The target is the plasmid maintenance system killer protein from Alphaproteobacteria.

Target sequence: MREFQSFDRQGWKRLEILDAAMSLADLAGLPSNRLEALKGDRAGQYSVRINQQWRICFEWAASARGPSHVEIVDYH

Starting nanobody, numbered sequentially along the chain: EVQLVESGGGLVQAGESLRLSCAASGSISNANIIGWYRQPPGKQREGVAAILRSGVIVYAESVKGRFAISKANAKNTVYLQMNSLRPEDTAVYYCKVYLGSSHYWGQGTQVTVSS

Co-folded model of the target and the binder:
């Protein structure tokens, strides 16, 4: 099994980017976020990528000024 | 400079609760990010919970619904309430504060959950 990157090295940067965003468009405008609308059990959520292993998943209601229900998720 | 001191760790049985405290030597009301990390035995340090400057709260999926982070700005203290503890929650827990351009870490407190 390949080793995966630690959350510590990239997680803080991605959290700051998420916190600073004013819209989903802001997140989509930075390709490294790899913004994705999720499906299945997480339908209605979005994710941005920390690294190959970790993502930040969240909701963003149409009228909201920021994300809600923010989770750090192991995508393996 | 800010110094961080964690307390409240210990040995508990699965299903029990603990409350960790992290006392800061200075104001944390304007911190960019305040959070808790943990390092399980033989593994890399991982994020557990954080409060962002905007007030948005973040949890690791593995602890969502069981752990609650909070802060008391007047006391310069951040807390982690840990409920329904499991053996896999065993780790050294670290408080971290990112304030201005500086990152501050506590020394860590051991939490051991036995089955």

All structures and binding outcomes described here are computed predictions, not measurements.

## Trial 1

Problem: What does R53Y+Y59H, in the binder's CDR2 loop, do to the starting design?

Solution: The pair is predicted to destabilize the complex. Originally, the backbone of binder R53 hydrogen-bonds to target D19, and Y59 pairs backbone to backbone with target V70 and I72. The variant docks differently: Y53 engages target H69 and V70, while H59 only grazes target E3, F7 and W12. Neither edit can be blamed alone. The starting design remains the reference, the best design so far.

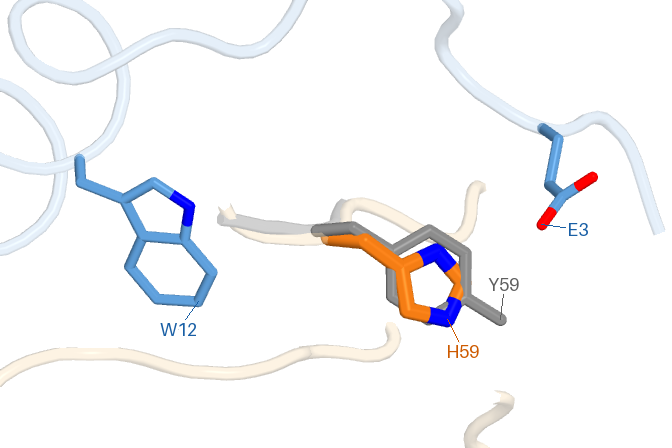
Y59H near target E3 and W12, with the old binder laid onto the new pose, the old side chain gray, the new one orange and target residues blue. The close-ups each come from a single predicted structure, whose polar contacts are dashed; the description keeps to bonds found in a majority of the models.

## Trial 2

Problem: How does the binder respond to I33V in CDR1?

Solution: It is less likely to bind, by the model. Binder I33 rests against target W12 and L15, and with valine no reliable docking emerges. Removing a methyl group may loosen that packing in this particular background. The edit is dropped.

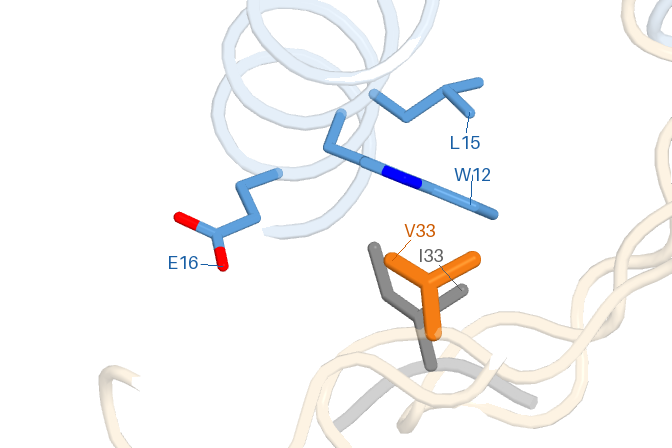
I33V beside target W12, L15 and E16.

## Trial 3

Problem: What follows from K96S in the binder's CDR3?

Solution: The modelled interface improves greatly. Serine lies against target W12, as lysine does, and binder W105 now reaches that ring too. A long, charged side chain may crowd the bulky tryptophan, whereas a small one lets the binder settle around it. The K96S design becomes the reference.

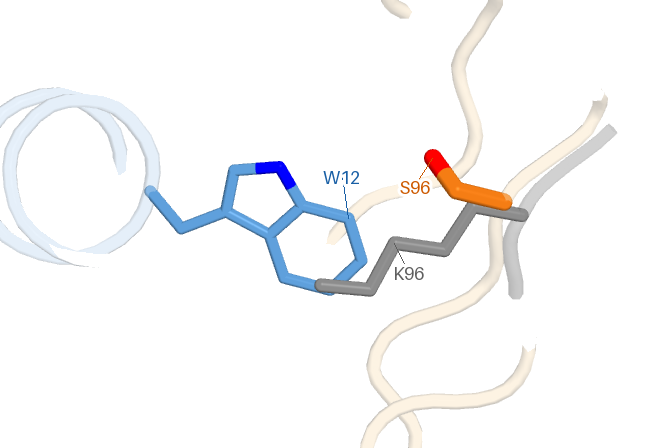
K96S beside target W12.

## Trial 4

Problem: How does S54E, in CDR2, compare with the reference?

Solution: It is expected to reduce affinity sharply. Binder S54 hydrogen-bonds to target D19 through both backbone and side chain, while the variant has no dependable pose. Glutamate probably fits poorly because it is longer and brings negative charge toward an aspartate. S54 stays.

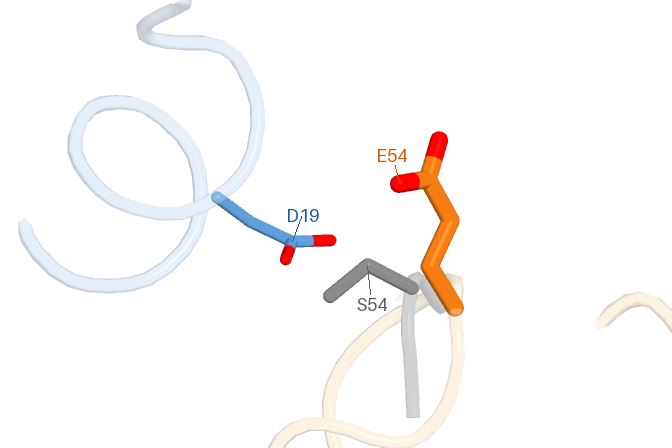
S54E near target D19, with the variant laid onto the earlier design's pose.

## Trial 5

Problem: What is the effect of Y59K on the binder?

Solution: Predicted affinity is essentially unchanged. Binder K59 keeps tyrosine's backbone hydrogen bonds to target V70 and I72. Such pairing does not directly involve the side chain, which may explain the tolerance. The reference keeps Y59.

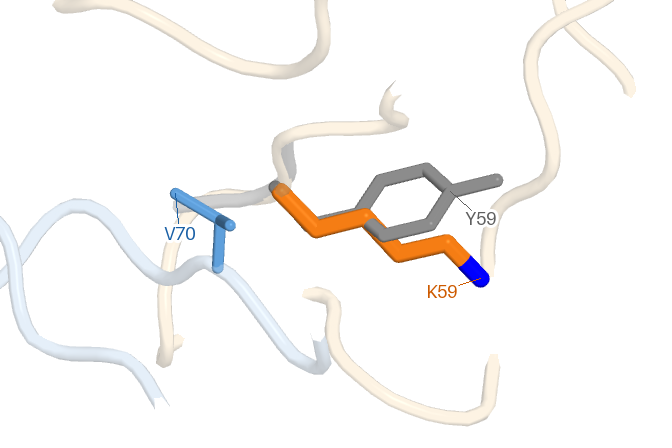
Y59K beside target V70.

## Trial 6

Problem: What happens when Y59F removes the hydroxyl from that binder tyrosine?

Solution: The modelled interface holds about level. F59 pairs with the backbone of target V70 and I72 as before, suggesting that the hydroxyl contributes little. The edit is not adopted.

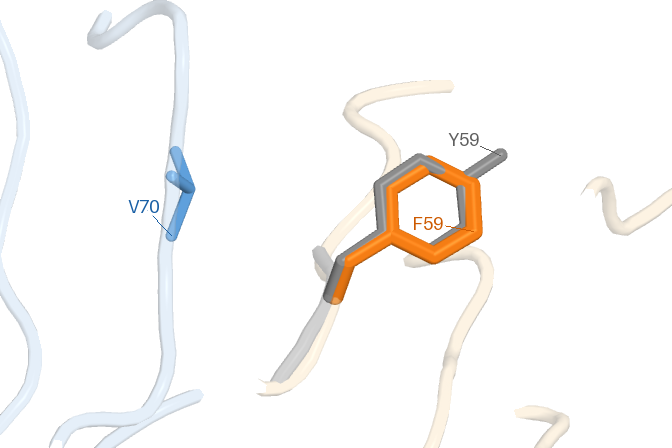
Y59F beside target V70.

## Trial 7

Problem: How does the binder fare with I33V+Y59I?

Solution: Together these edits are predicted to stabilize the complex, and both enter the reference. Before the change, binder I33 contacts only target W12 in the S96 background, whereas V33 reaches L15 as well. I59 preserves the backbone pairing with target V70 and I72. Elsewhere, binder A50 gains contact with target W12 and binder H103 with target R9, while binder Y37 and W105 lose target F7 and W12, respectively.

The binder seems to reseat against the target helix. Because I33V alone is unfavorable in trial 2, its effect may depend on S96, I59 or both, or the gain may come from I59.

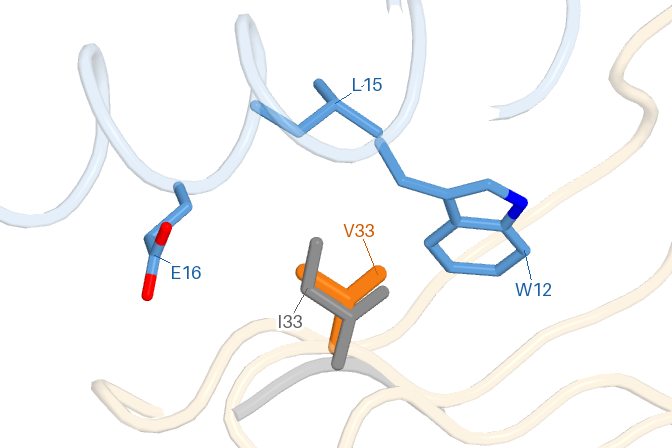
I33V beside target W12, L15 and E16.

## Trial 8

Problem: What does S54H+Y104P, spanning CDR2 and CDR3, do?

Solution: The modelled interface deteriorates badly. Binder H54 still hydrogen-bonds to target D19 and adds packing against it, and binder position 104 has no lasting target contact before or after. The contacts therefore do not explain the loss. Histidine's bulk or proline's restriction of the backbone could be responsible. Both edits are discarded.

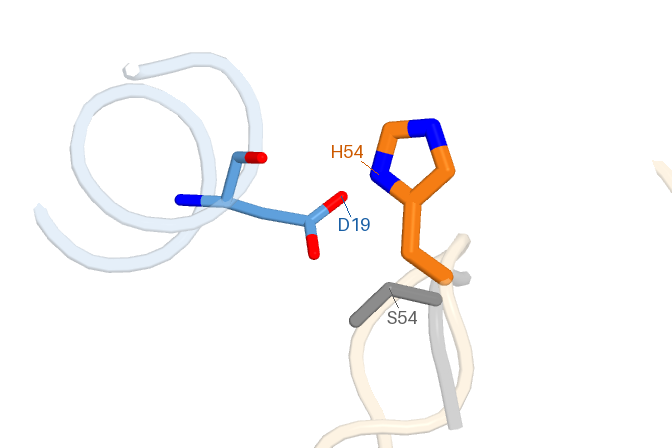
S54H beside target D19.

## Trial 9

Problem: What is the outcome of S54N+I59W in CDR2?

Solution: By the model, this variant is far less likely to bind. It cannot be placed with confidence, leaving no support for the bonds that binder S54 makes to target D19 and I59 makes to target V70 and I72. Position 59 accepts other aromatic residues, so asparagine is a suspect, though tryptophan's size may also matter. The reference stands.

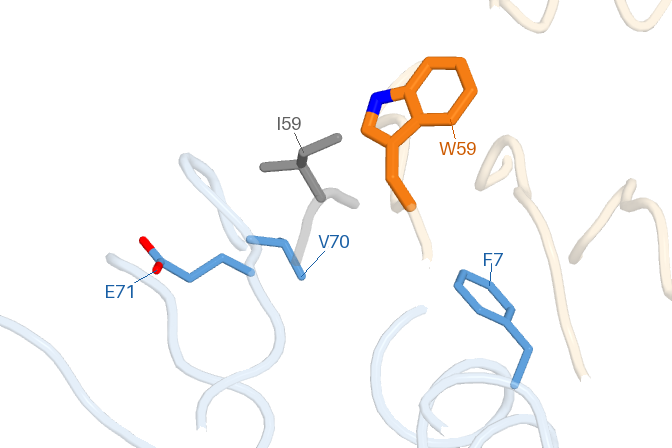
I59W near target F7, V70 and E71.

## Trial 10

Problem: How does S54H+V58L affect the binder?

Solution: A large drop in affinity is expected, and no convincing pose emerges. In the reference, binder S54 holds target D19, and V58 nestles against target L15, V70 and I72. Leucine is also hydrophobic but longer and differently branched, so it may misfit that patch, although S54H could account for the whole loss. Neither is kept.

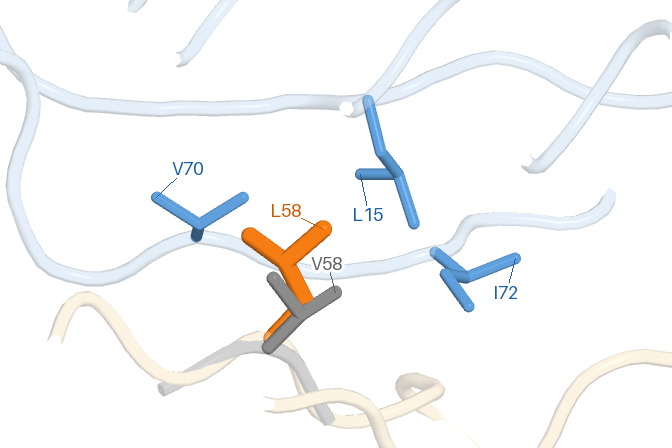
V58L near target L15, V70 and I72, with the variant laid onto the earlier design's pose.

## Trial 11

Problem: What comes of the binder edits I59M+Y104F?

Solution: The complex is predicted to be about as stable as before. M59 maintains the backbone pairing with target V70 and I72, and F104, like tyrosine, makes no persistent contact with the target. Neither side-chain change appears to matter much, and the reference is retained.

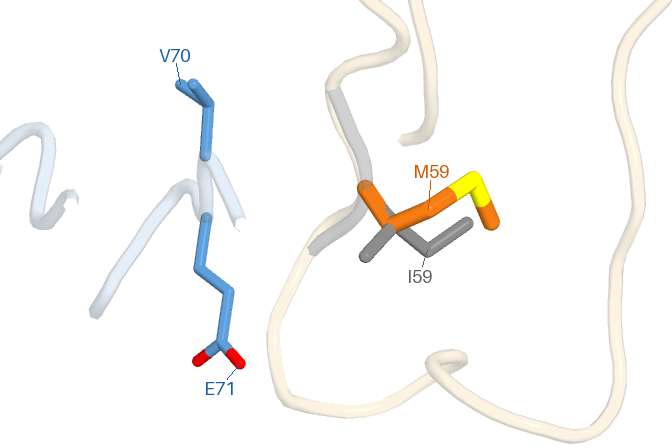
I59M beside target V70 and E71.

## Trial 12

Problem: What happens with R53V+S54G, at adjacent CDR2 positions?

Solution: The pair is predicted to destabilize the complex severely. Both original binder residues hydrogen-bond to target D19 through their backbones, and the variant lacks a trustworthy pose. Glycine removes the serine hydroxyl and adds flexibility, while valine may alter the loop's shape. This trial cannot separate those effects, and both edits are rejected.

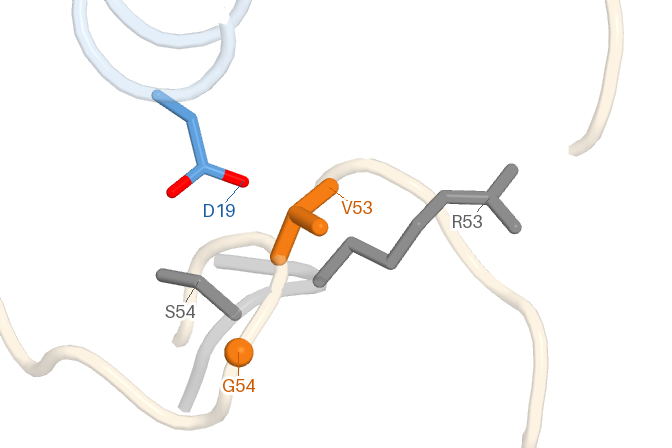
R53V+S54G near target D19, with the variant laid onto the earlier design's pose.

## Trial 13

Problem: What does adding a positive charge to CDR3 with S101R do?

Solution: The model finds binding about equally likely. Neither serine nor arginine at binder position 101 consistently touches the target, so the charge apparently finds no partner. The reference keeps S101.

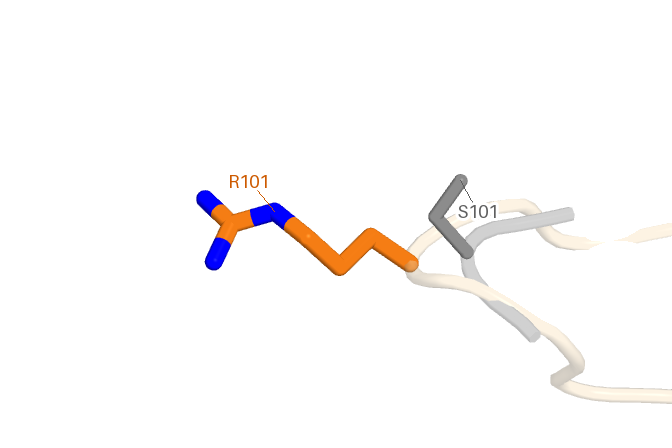
S101R, with no target residue close enough to be drawn.

## Trial 14

Problem: How does I57V, in CDR2, compare with the reference?

Solution: Expected affinity hardly moves. Binder residue 57 only brushes target V70 in either form, so the shorter side chain probably has little packing to lose. I57 remains.

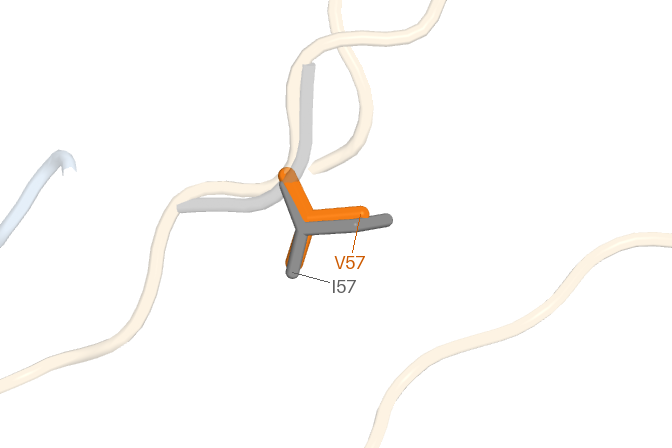
I57V, with no target residue near enough to be shown.

## Trial 15

Problem: What results from R53L+I57L in the binder?

Solution: The combination is expected to enhance affinity, and it becomes the reference. L53 keeps the backbone hydrogen bond to target D19, showing that this bond does not require arginine, and L57 skims target V70 just as isoleucine does. These unchanged contacts do not explain the gain, and neither edit can be credited alone.

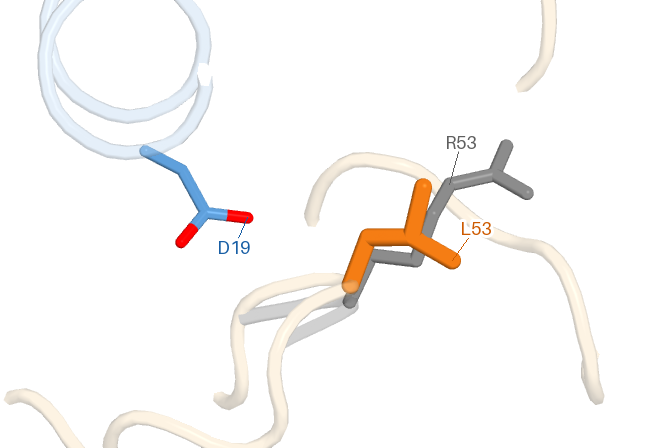
R53L beside target D19.

## Trial 16

Problem: How does the binder respond to S54Q+V58I?

Solution: The modelled interface deteriorates greatly, with no reliable placement of the binder. Both edits enlarge residues in direct contact, S54 with target D19 and V58 with target L15, V70 and I72. Crowding at either site is plausible. The reference is unchanged.

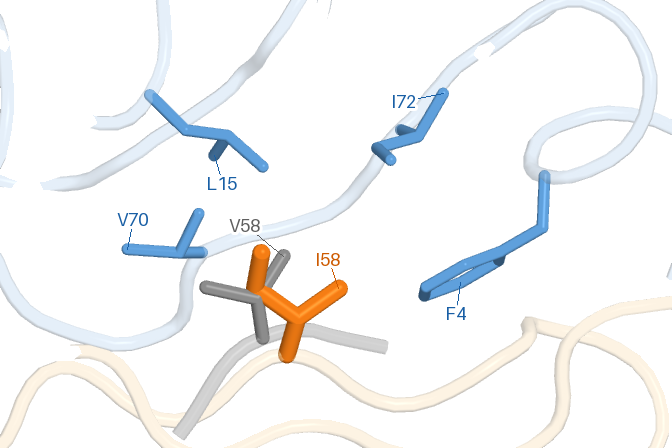
V58I near target F4, L15, V70 and I72.

## Trial 17

Problem: What is the effect of S54D+L57E, which makes CDR2 more acidic?

Solution: Binding becomes much less likely, according to the model, and the pose is uncertain. Aspartate replaces the binder hydroxyl that bonds to target D19 with a carboxylate that probably repels it. L57 has only a glancing contact with target V70, but a cost from glutamate cannot be excluded. Neither edit carries forward.

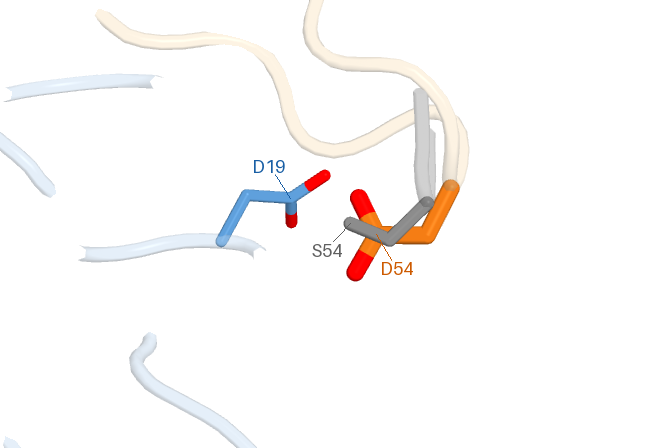
S54D near target D19, with the variant laid onto the earlier design's pose.

## Trial 18

Problem: What does the binder edit S54G do by itself?

Solution: It is predicted to destabilize the complex strongly, leaving no credible docking. Glycine can neither crowd nor repel target D19, so bulk and charge cannot explain every loss at this position. The likelier common thread is that serine combines small size with a well-placed hydroxyl and supports the loop's shape. S54 is retained.

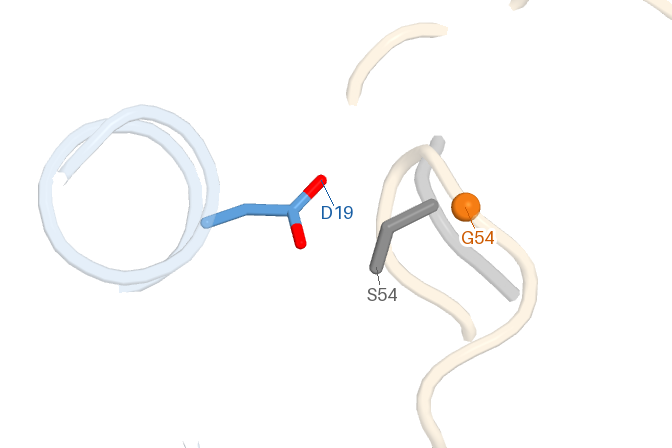
S54G near target D19, with the variant laid onto the earlier design's pose.

## Trial 19

Problem: How does the binder fare with L52R+S96W?

Solution: These edits are expected to reduce affinity steeply, and no dependable pose is found. In the reference, binder L52 lies against target L15 and D19, while S96 touches and hydrogen-bonds to target W12. Arginine could in principle pair with D19 but may spoil the nonpolar contact, and tryptophan may crowd W12, as lysine seems to. Either could be responsible, and both are dropped.

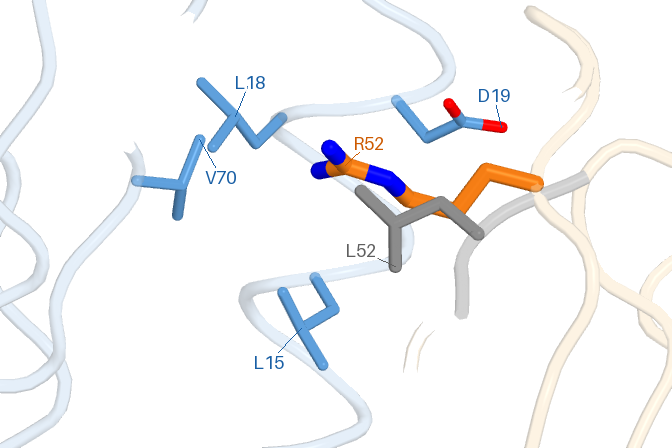
L52R near target L15, L18, D19 and V70.

## What this target wants

The best design is the reference from trial 15, carrying I33V+R53L+I57L+Y59I+K96S. By the model, it is far more likely to bind than the starting nanobody, and its interface is predicted with confidence.

Final sequence: EVQLVESGGGLVQAGESLRLSCAASGSISNANVIGWYRQPPGKQREGVAAILLSGVLVIAESVKGRFAISKANAKNTVYLQMNSLRPEDTAVYYCSVYLGSSHYWGQGTQVTVSS

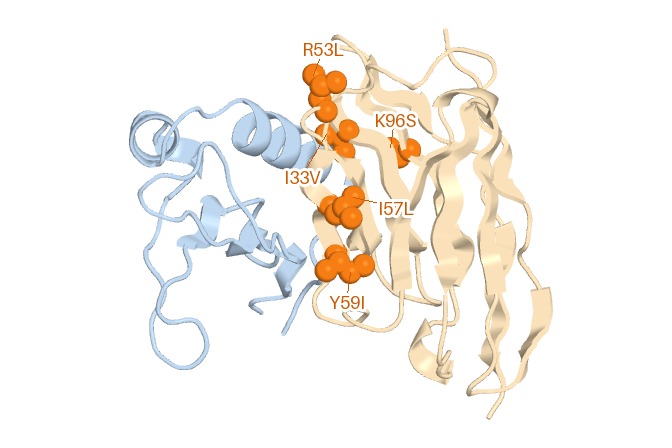
The whole final complex, with the target pale blue, the binder pale orange and side chains that differ from the start as orange spheres.

The predictions favor compact binder side chains around W12 on the target helix. Serine at 96 gives the only large gain traced to a single edit. Binder A50, H103 and V33 also meet this ring, though valine's value depends on its context.

At target D19, they favor serine at binder position 54. Every variant that replaces it fares far worse, although only glutamate and glycine are tested alone. Nonpolar binder L52, V56 and V58 cover the neighboring patch of target L15, V70 and I72. Keeping L52 and V58 is prudent, but their replacements appear only in paired edits.

Binder positions 53 and 59 bond through the backbone and allow more choice: arginine or leucine at 53, and tyrosine, phenylalanine, lysine, isoleucine or methionine at 59. Binder framework residues E61 and K64 form salt bridges with target R42 and E71, respectively, though no trial tests them. Peripheral binder positions 57, 101 and 104 tolerate some substitutions.

Above all, the predictions argue against replacing binder S54, whether with an acidic, larger or smaller residue, and against putting bulk at position 96.